The target is a CHAD domain-containing protein from Poribacteria bacterium.

Target sequence: MAKARKVTGVAPLRSYYENARIILPQRLEEVYTWEPFIRDETRREELHNMRISIKRLRYTMELFRVAYQNGSQQSAVSGQGSSDLTPDNQYAECLAKLVDLQEILGDIHDADVVLEVLADYASQLGNQGKQGPVYPGIVRLIARTEKARKADYETFLEKWDQLSAAGFKQELLSFFNSSVLVHCSTMVSGEF

Starting binder sequence: MDTEERTIEYTSDDGRVFEVTVLMSDDGFKFRVKNLSKDKKPVTKEEKKNAIIYYLKNEDKLSQ

Computed backbone of the complex, before any changes:
């Protein structure tokens, strides 16, 4: 049975660790609030809201990153097998997967903004403008933008399905409920 | 399949500067708008729309 030694300044870190335990699962649940809507590609608002929730989760995970580095300086200085996943590497890989999702959802949102602009531009041309050379160009750009959006949406669903099949949500919850909270409980036992 | 990329600068009425990148390929057509100003504020939806309009008016792609 290993006993953690008391560290000077622990009180601020304990409040910090307690906040991580509370805030991070809430951010994660916000992301999954949007999951029932993602199979309808026309749910532009919900797809954009998922991107926002992912961004909030990422920033919160970066804010609390220190809380999930077991041993606070757990680096493989000894040059252990570099292919092995350490807790910090696993956390970083989860963050990278969230960045990947945020980027593809951002591309989808950007396409939706372009489509809005092109629709507005076409509506402002009036009947005479629609007889001129600009209108066929607008129609062509709309079609190309819709094609790119559809490809990005299909890529997003593929990435989401891969993460779901790998148990990504449970992996994140495992980090958020990790040994940092056990360490705090052990220290509260009053051993010095 | 060839990917064509074009980048221009757009300055808004309030003086903020943006980089507008257009990616065109057989698979589609994408816009990206990046803030080049030192203020590091995010690009608003309205600013993104205005930058796209600026690009469309300054390129011959609509007339082709």
């Amino acid at each position: 049975m290993a006993k953690a030694r008391k560290v000077t300044g622990v009180a601020p870190l304990r409040s910090y660790y307690e906040n991580a335990r509370i805030i991070l699962p809430q951010r994660l649940e916000e992301v999954y609030t949007w999951e029932p809507f993602i199979r309808d590609e026309t749910r532009r608002e919900e797809l954009h809201n998922m991107r926002i929730s992912i961004k909030r989760l990422r920033y919160t995970m970066e804010l609390f990153r220190v809380a999930y580095q077991n041993g606070s300086q757990q680096s493989a200085v000894s040059g252990q097998g570099s292919s092995d996943l350490t807790p910090d590497n696993q956390y970083a890989e989860c963050l990278a997967k969230l960045v990947d999702l945020q980027e593809i959802l951002g591309d989808i949102h950007d396409a939706d903004v372009v489509l809005e602009v092109l629709a507005d531009y076409a509506s402002q041309l009036g009947n005479q403008g629609k007889q001129g050379p600009v209108y066929p160009g607008i129609v062509r750009l709309i079609a190309r933008t819709e094609k790119a959006r559809k490809a990005d949406y299909e890529t997003f669903l593929e990435k989401w399905d891969q993460l779901s099949a790998a148990g990504f949500k449970q992996e994140l919850l495992s980090f958020f409920n990790s040994s940092v909270l056990v360490h705090c409980s052990t220290m509260v036992s009053g051993e010095f | 399949m060839d990917t064509e990329e074009r980048t221009i600068e757009y300055t808004s009425d309030d003086g903020r500067v943006f980089e507008v990148t257009v990616l065109m390929s057989d698979d589609g057509f994408k816009f990206r708008v990046k803030n080049l100003s030192k203020d590091k504020k995010p690009v608003t939806k309205e600013e993104k729309k205005n930058a796209i309009i600026y690009y469309l008016k300054n390129e011959d792609k609509l007339s082709q």

Every structure and effect described here is predicted by computation, not measured.

## Design 1: K49M

Problem: Binder Lys49, in the helix, lies against target Val117 and forms a salt bridge with Glu116. What does K49M do?

Solution: Predicted affinity is lower, and no reliable binding arrangement emerges. Methionine keeps the length but lacks the charge, which probably matters beside Glu116.

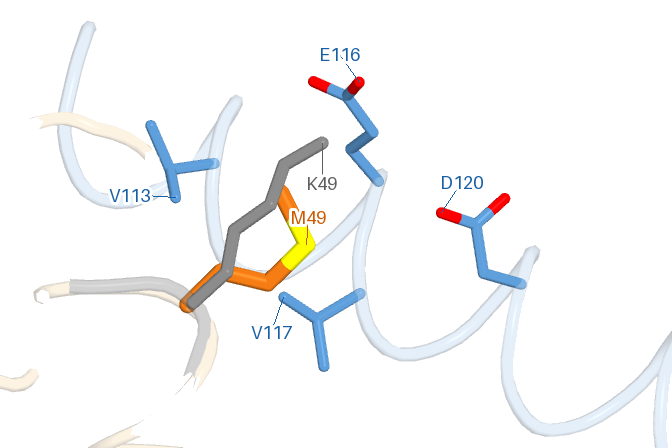
K49M, overlaid on the earlier pose near Val113, Glu116, Val117 and Asp120, with the old side chain gray, the new one orange and target residues blue. In every panel, a dashed line is a polar contact in that particular model; the discussion ignores those that don't recur across predictions.

## Design 2: G28S

Problem: Binder Gly28, in the third strand, only grazes target Arg144 and Ala148. How does G28S fare?

Solution: Predicted affinity is much higher, making this the running best. Serine touches the same residues just as lightly, but binder Asp27 now rests against target Lys147. Being less flexible than glycine, serine may steady the adjoining loop.

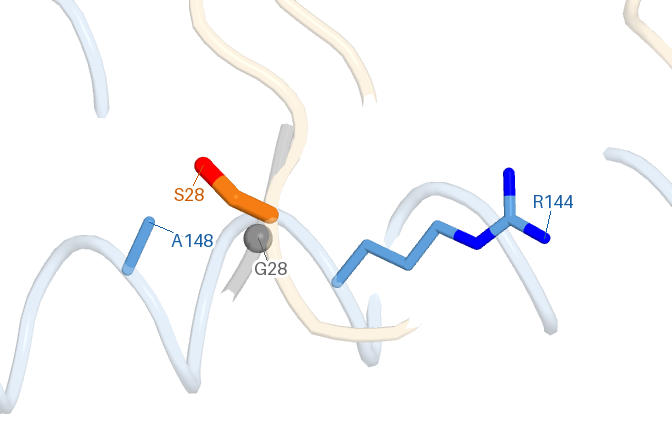
G28S beside target Arg144 and Ala148.

## Design 3: S28E

Problem: Binder Ser28 brushes target Arg144 and Ala148. What follows from S28E?

Solution: The replacement is predicted to impair binding and is dropped. Glutamate forms no salt bridge with Arg144. Binder Asp26 gains a backbone hydrogen bond to that arginine, while binder Leu62 loses target Ile138. The site may suit a small, uncharged side chain.

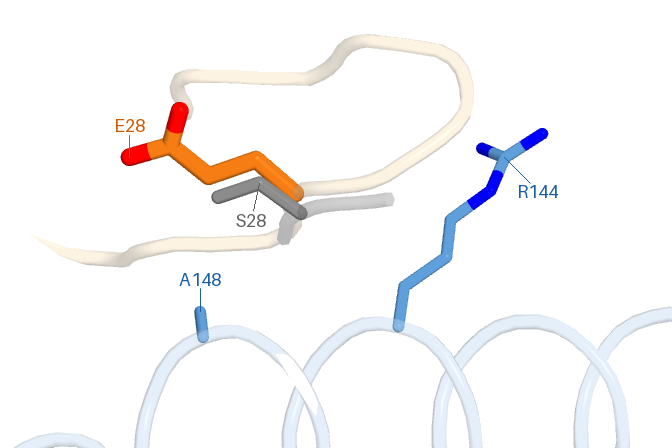
S28E with target Arg144 and Ala148.

## Design 4: F29S

Problem: Binder Phe29, in the third strand, nestles against target Val114, Leu141 and Arg144. What happens with F29S?

Solution: Predicted affinity is lower, so phenylalanine stays. Serine hydrogen-bonds to target Thr145 but gives up the ring's contacts, and binder Met24, Leu62 and Gln64 also lose interactions. The new polar bonding apparently cannot repay the lost hydrophobic burial.

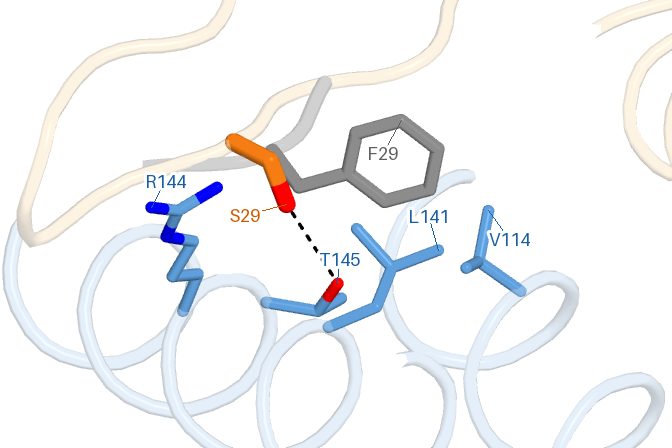
F29S among target Val114, Leu141, Arg144 and Thr145.

## Design 5: K49L

Problem: Binder Lys49 pairs with target Glu116 and leans on Val117. What is the effect of K49L?

Solution: It is predicted to be very damaging, leaving the binder's placement uncertain. As with methionine, hydrophobic bulk seems a poor substitute for the positive charge.

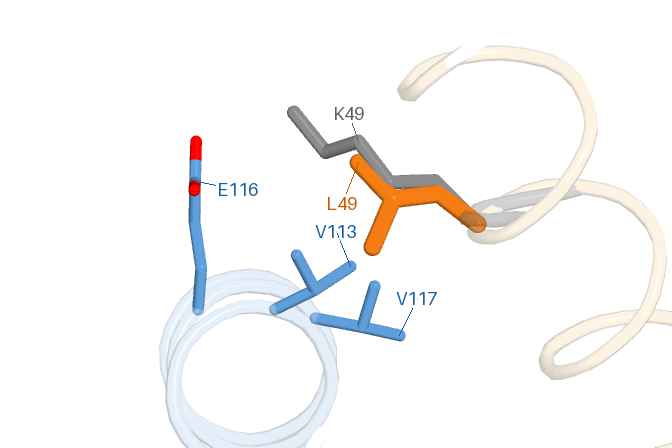
K49L, overlaid on the earlier pose beside target Val113, Glu116 and Val117.

## Design 6: K57I

Problem: Binder Lys57, in the helix, makes only glancing contact with target Tyr121. How does K57I compare with the running best?

Solution: Predicted affinity is far lower, and the complex cannot be modelled reliably. Lys57 stays, though its faint contact does not explain so large an effect.

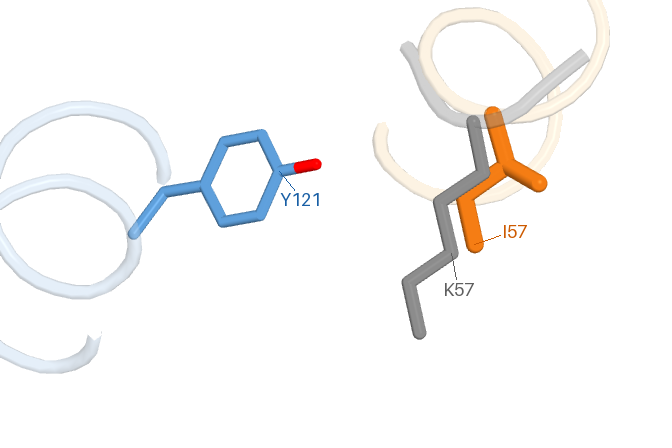
K57I, overlaid on the earlier pose near target Tyr121.

## Design 7: K45E

Problem: Binder Lys45, in the helix, touches target Val113 and forms a salt bridge with Glu116. What does the charge reversal K45E bring?

Solution: It is predicted to improve binding and joins G28S in the running best. Glutamate keeps Val113 and trades the salt bridge for a hydrogen bond to target His109. Binder Phe29, Lys49 and Ser63 gain contacts, while Lys30, Phe31 and Arg32 lose some. The new bond may help, with Lys49 still balancing Glu116.

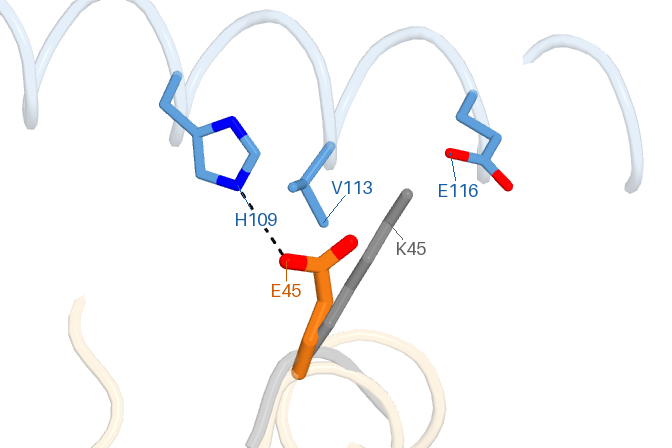
K45E with target His109, Val113 and Glu116.

## Design 8: I53G

Problem: Binder Ile53, in the helix, skims target Val117. What does I53G change?

Solution: The replacement is predicted to be damaging and is discarded. Glycine still grazes Val117, and binder Phe31 regains target Val114. The likelier cost is glycine's tendency to destabilize helices.

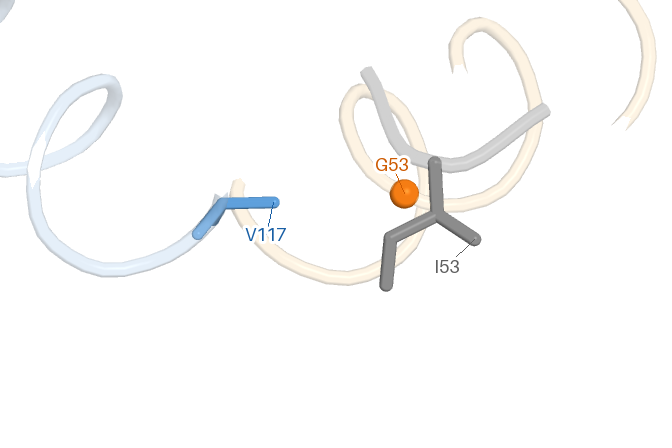
I53G beside target Val117.

## Design 9: D26K

Problem: Binder Asp26, in a loop, forms a salt bridge with target Arg144. What comes of D26K?

Solution: Predicted affinity is about the same, and Asp26 is kept. Lysine merely brushes Arg144, suggesting that this salt bridge contributes little.

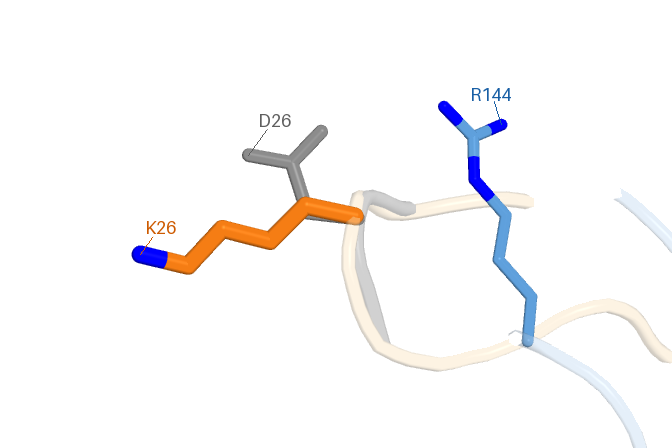
D26K beside target Arg144.

## Design 10: I53V

Problem: Binder Ile53 lightly touches target Val117. How does I53V fare?

Solution: It is predicted to be tolerated, leaving the running best unchanged. Valine makes the same faint contact and, unlike glycine, probably preserves the helix about as well as isoleucine.

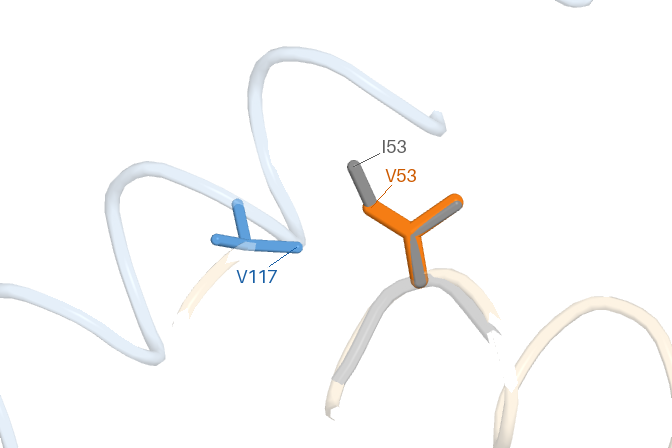
I53V near target Val117.

## Design 11: S25Y

Problem: Binder Ser25, in the second strand, makes a backbone hydrogen bond with target Arg144. What does S25Y do?

Solution: Predicted affinity is much lower, so serine remains. Tyrosine finds no lasting target contact, binder Met24 loses Arg144, and binder Phe29 exchanges target Val114 and Leu118 for Arg144. Despite new contacts from binder Phe31 and Ile53, the bulky ring may unsettle how the strands sit.

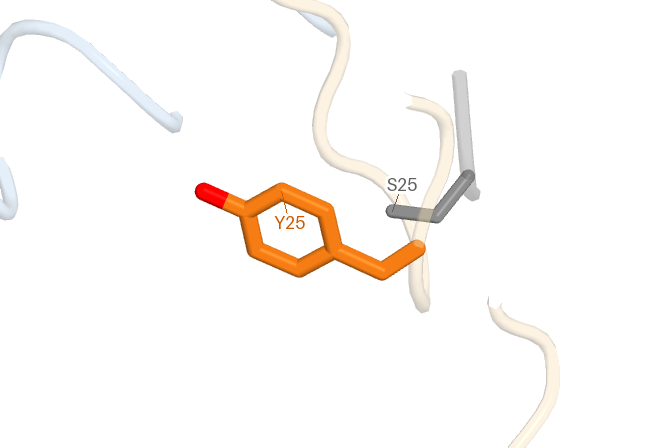
S25Y, with no target residue close enough to draw.

## Design 12: K48F

Problem: Binder Lys48, in the helix, forms a salt bridge with target Asp110. What results from K48F?

Solution: The replacement is predicted to be advantageous and enters the running best. The ring lies across target Asp110, Val113 and Val114. Covering those valines probably outweighs the lost charge pair.

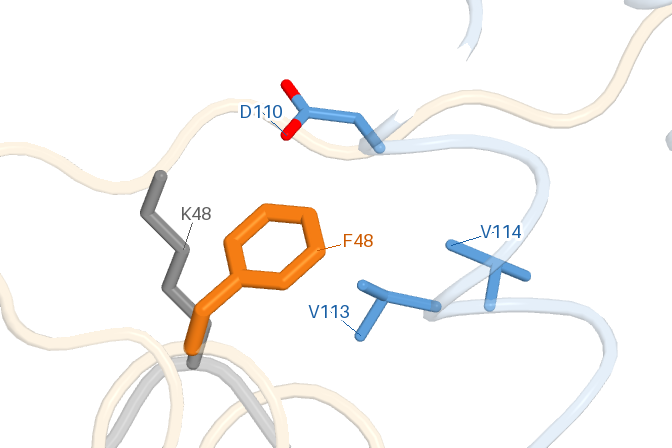
K48F with target Asp110, Val113 and Val114.

## Design 13: L62K

Problem: Binder Leu62, in the C-terminal tail, rests on target Val134, Gly137 and Leu141. What is the effect of L62K?

Solution: Predicted affinity is essentially unchanged, and leucine is retained. Lysine holds no persistent target contact, but binder Asp60 settles against Val134, perhaps compensating.

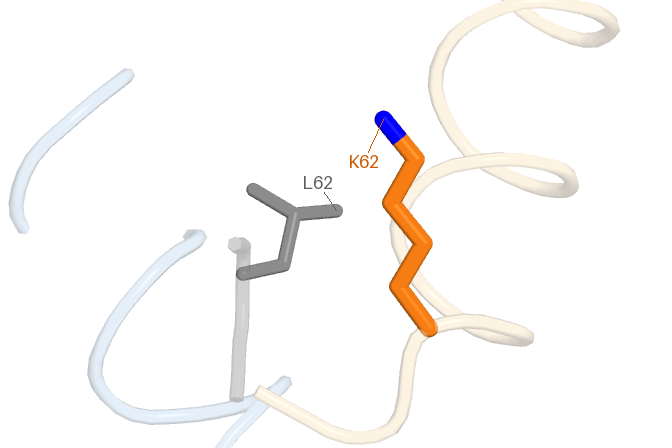
L62K, with the old binder overlaid on the new pose and no target residue close enough to draw.

## Design 14: K30E

Problem: Binder Lys30, in the third strand, forms a salt bridge with target Asp152. What happens with K30E?

Solution: It is predicted to impair binding severely and is rejected. No dependable binding arrangement emerges, plausibly because glutamate turns attraction to Asp152 into repulsion.

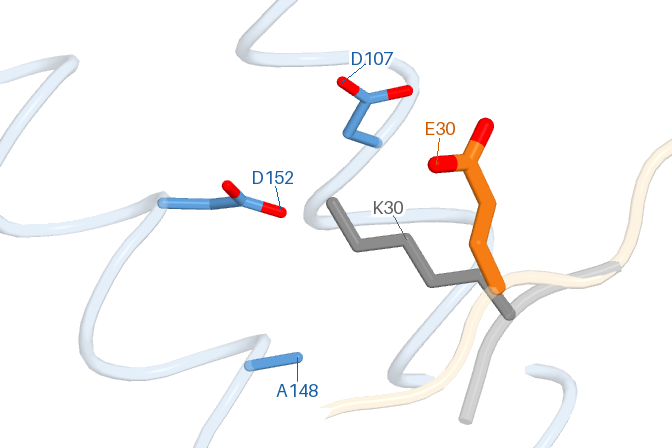
K30E, overlaid on the earlier pose near target Asp107, Ala148 and Asp152.

## Design 15: I53V

Problem: Binder Ile53 still grazes target Val117. What does I53V do with Phe48 present?

Solution: Again predicted affinity holds steady, and isoleucine stays. Valine keeps the light contact, so isoleucine's extra carbon appears unimportant.

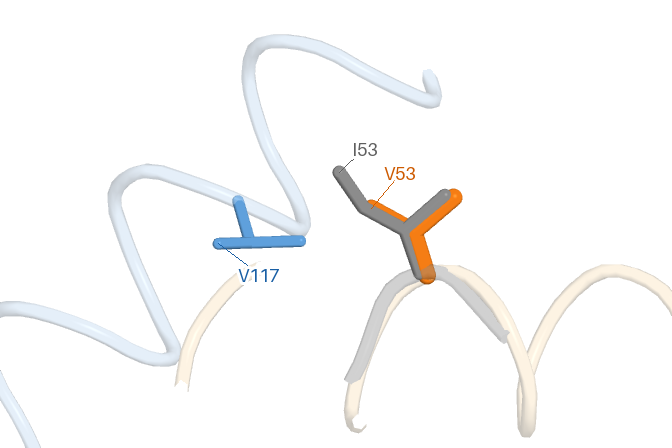
I53V next to target Val117.

## Design 16: K49S

Problem: Binder Lys49 lies along target Val113 and Val117 while pairing with Glu116. How does K49S fare?

Solution: Predicted affinity is far lower, so lysine is kept. Serine scarcely reaches the valines, the binder shifts, and its Asp26 loses the salt bridge to target Arg144. Serine, leucine and methionine all lack the charge, pointing to the Glu116 pairing as an anchor.

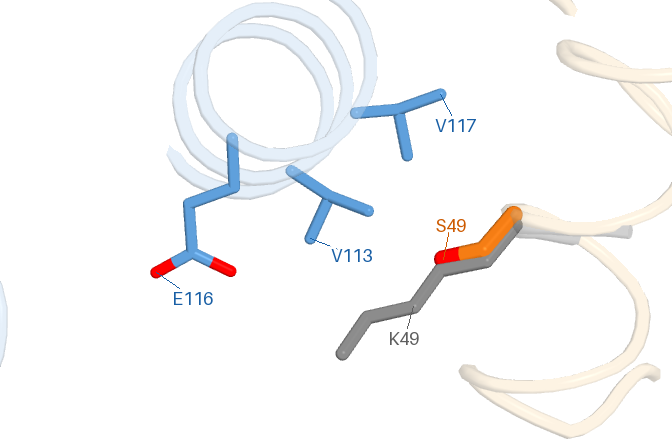
K49S with target Val113, Glu116 and Val117.

## The overall best

Design 12, carrying G28S, K45E and K48F, is the overall best. Its predicted affinity is much higher than the starting binder's, and its interface is modelled with confidence.

Final binder sequence: MDTEERTIEYTSDDGRVFEVTVLMSDDSFKFRVKNLSKDKKPVTEEEFKNAIIYYLKNEDKLSQ

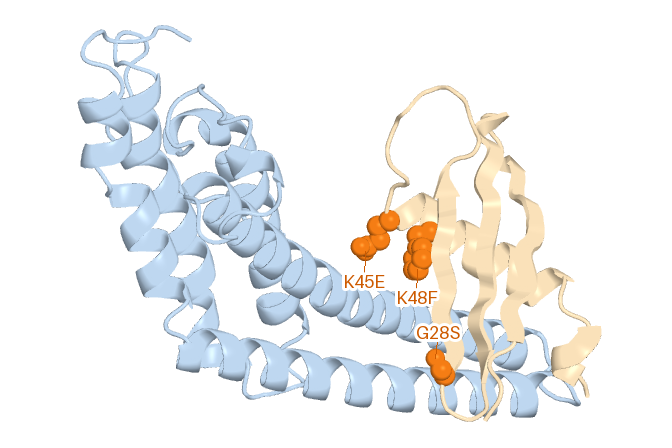
The final complex, with the target pale blue, the binder pale orange and side chains that differ from the start as orange spheres.

## What this target wants

The predictions favor hydrophobic coverage of the target's helices. Binder Phe29 meets target Val114, Leu118, Leu141 and Arg144, while binder Phe48 covers target Val113 and Val114. Binder Met24, Ile52 and Leu56 extend this surface, though their replacement is untested.

They also favor positive charges at binder positions 30 and 49, facing target Asp152 and Glu116. Other salt bridges look expendable: position 26 tolerates charge reversal, and position 45 prefers glutamate reaching target His109. Serine suits positions 25 and 28, position 53 accepts isoleucine or valine, and position 62 need not be hydrophobic.

The predictions argue against tyrosine at binder position 25, glycine or glutamate at 28, serine at 29, glutamate at 30, uncharged residues at 49, glycine at 53 and isoleucine at 57.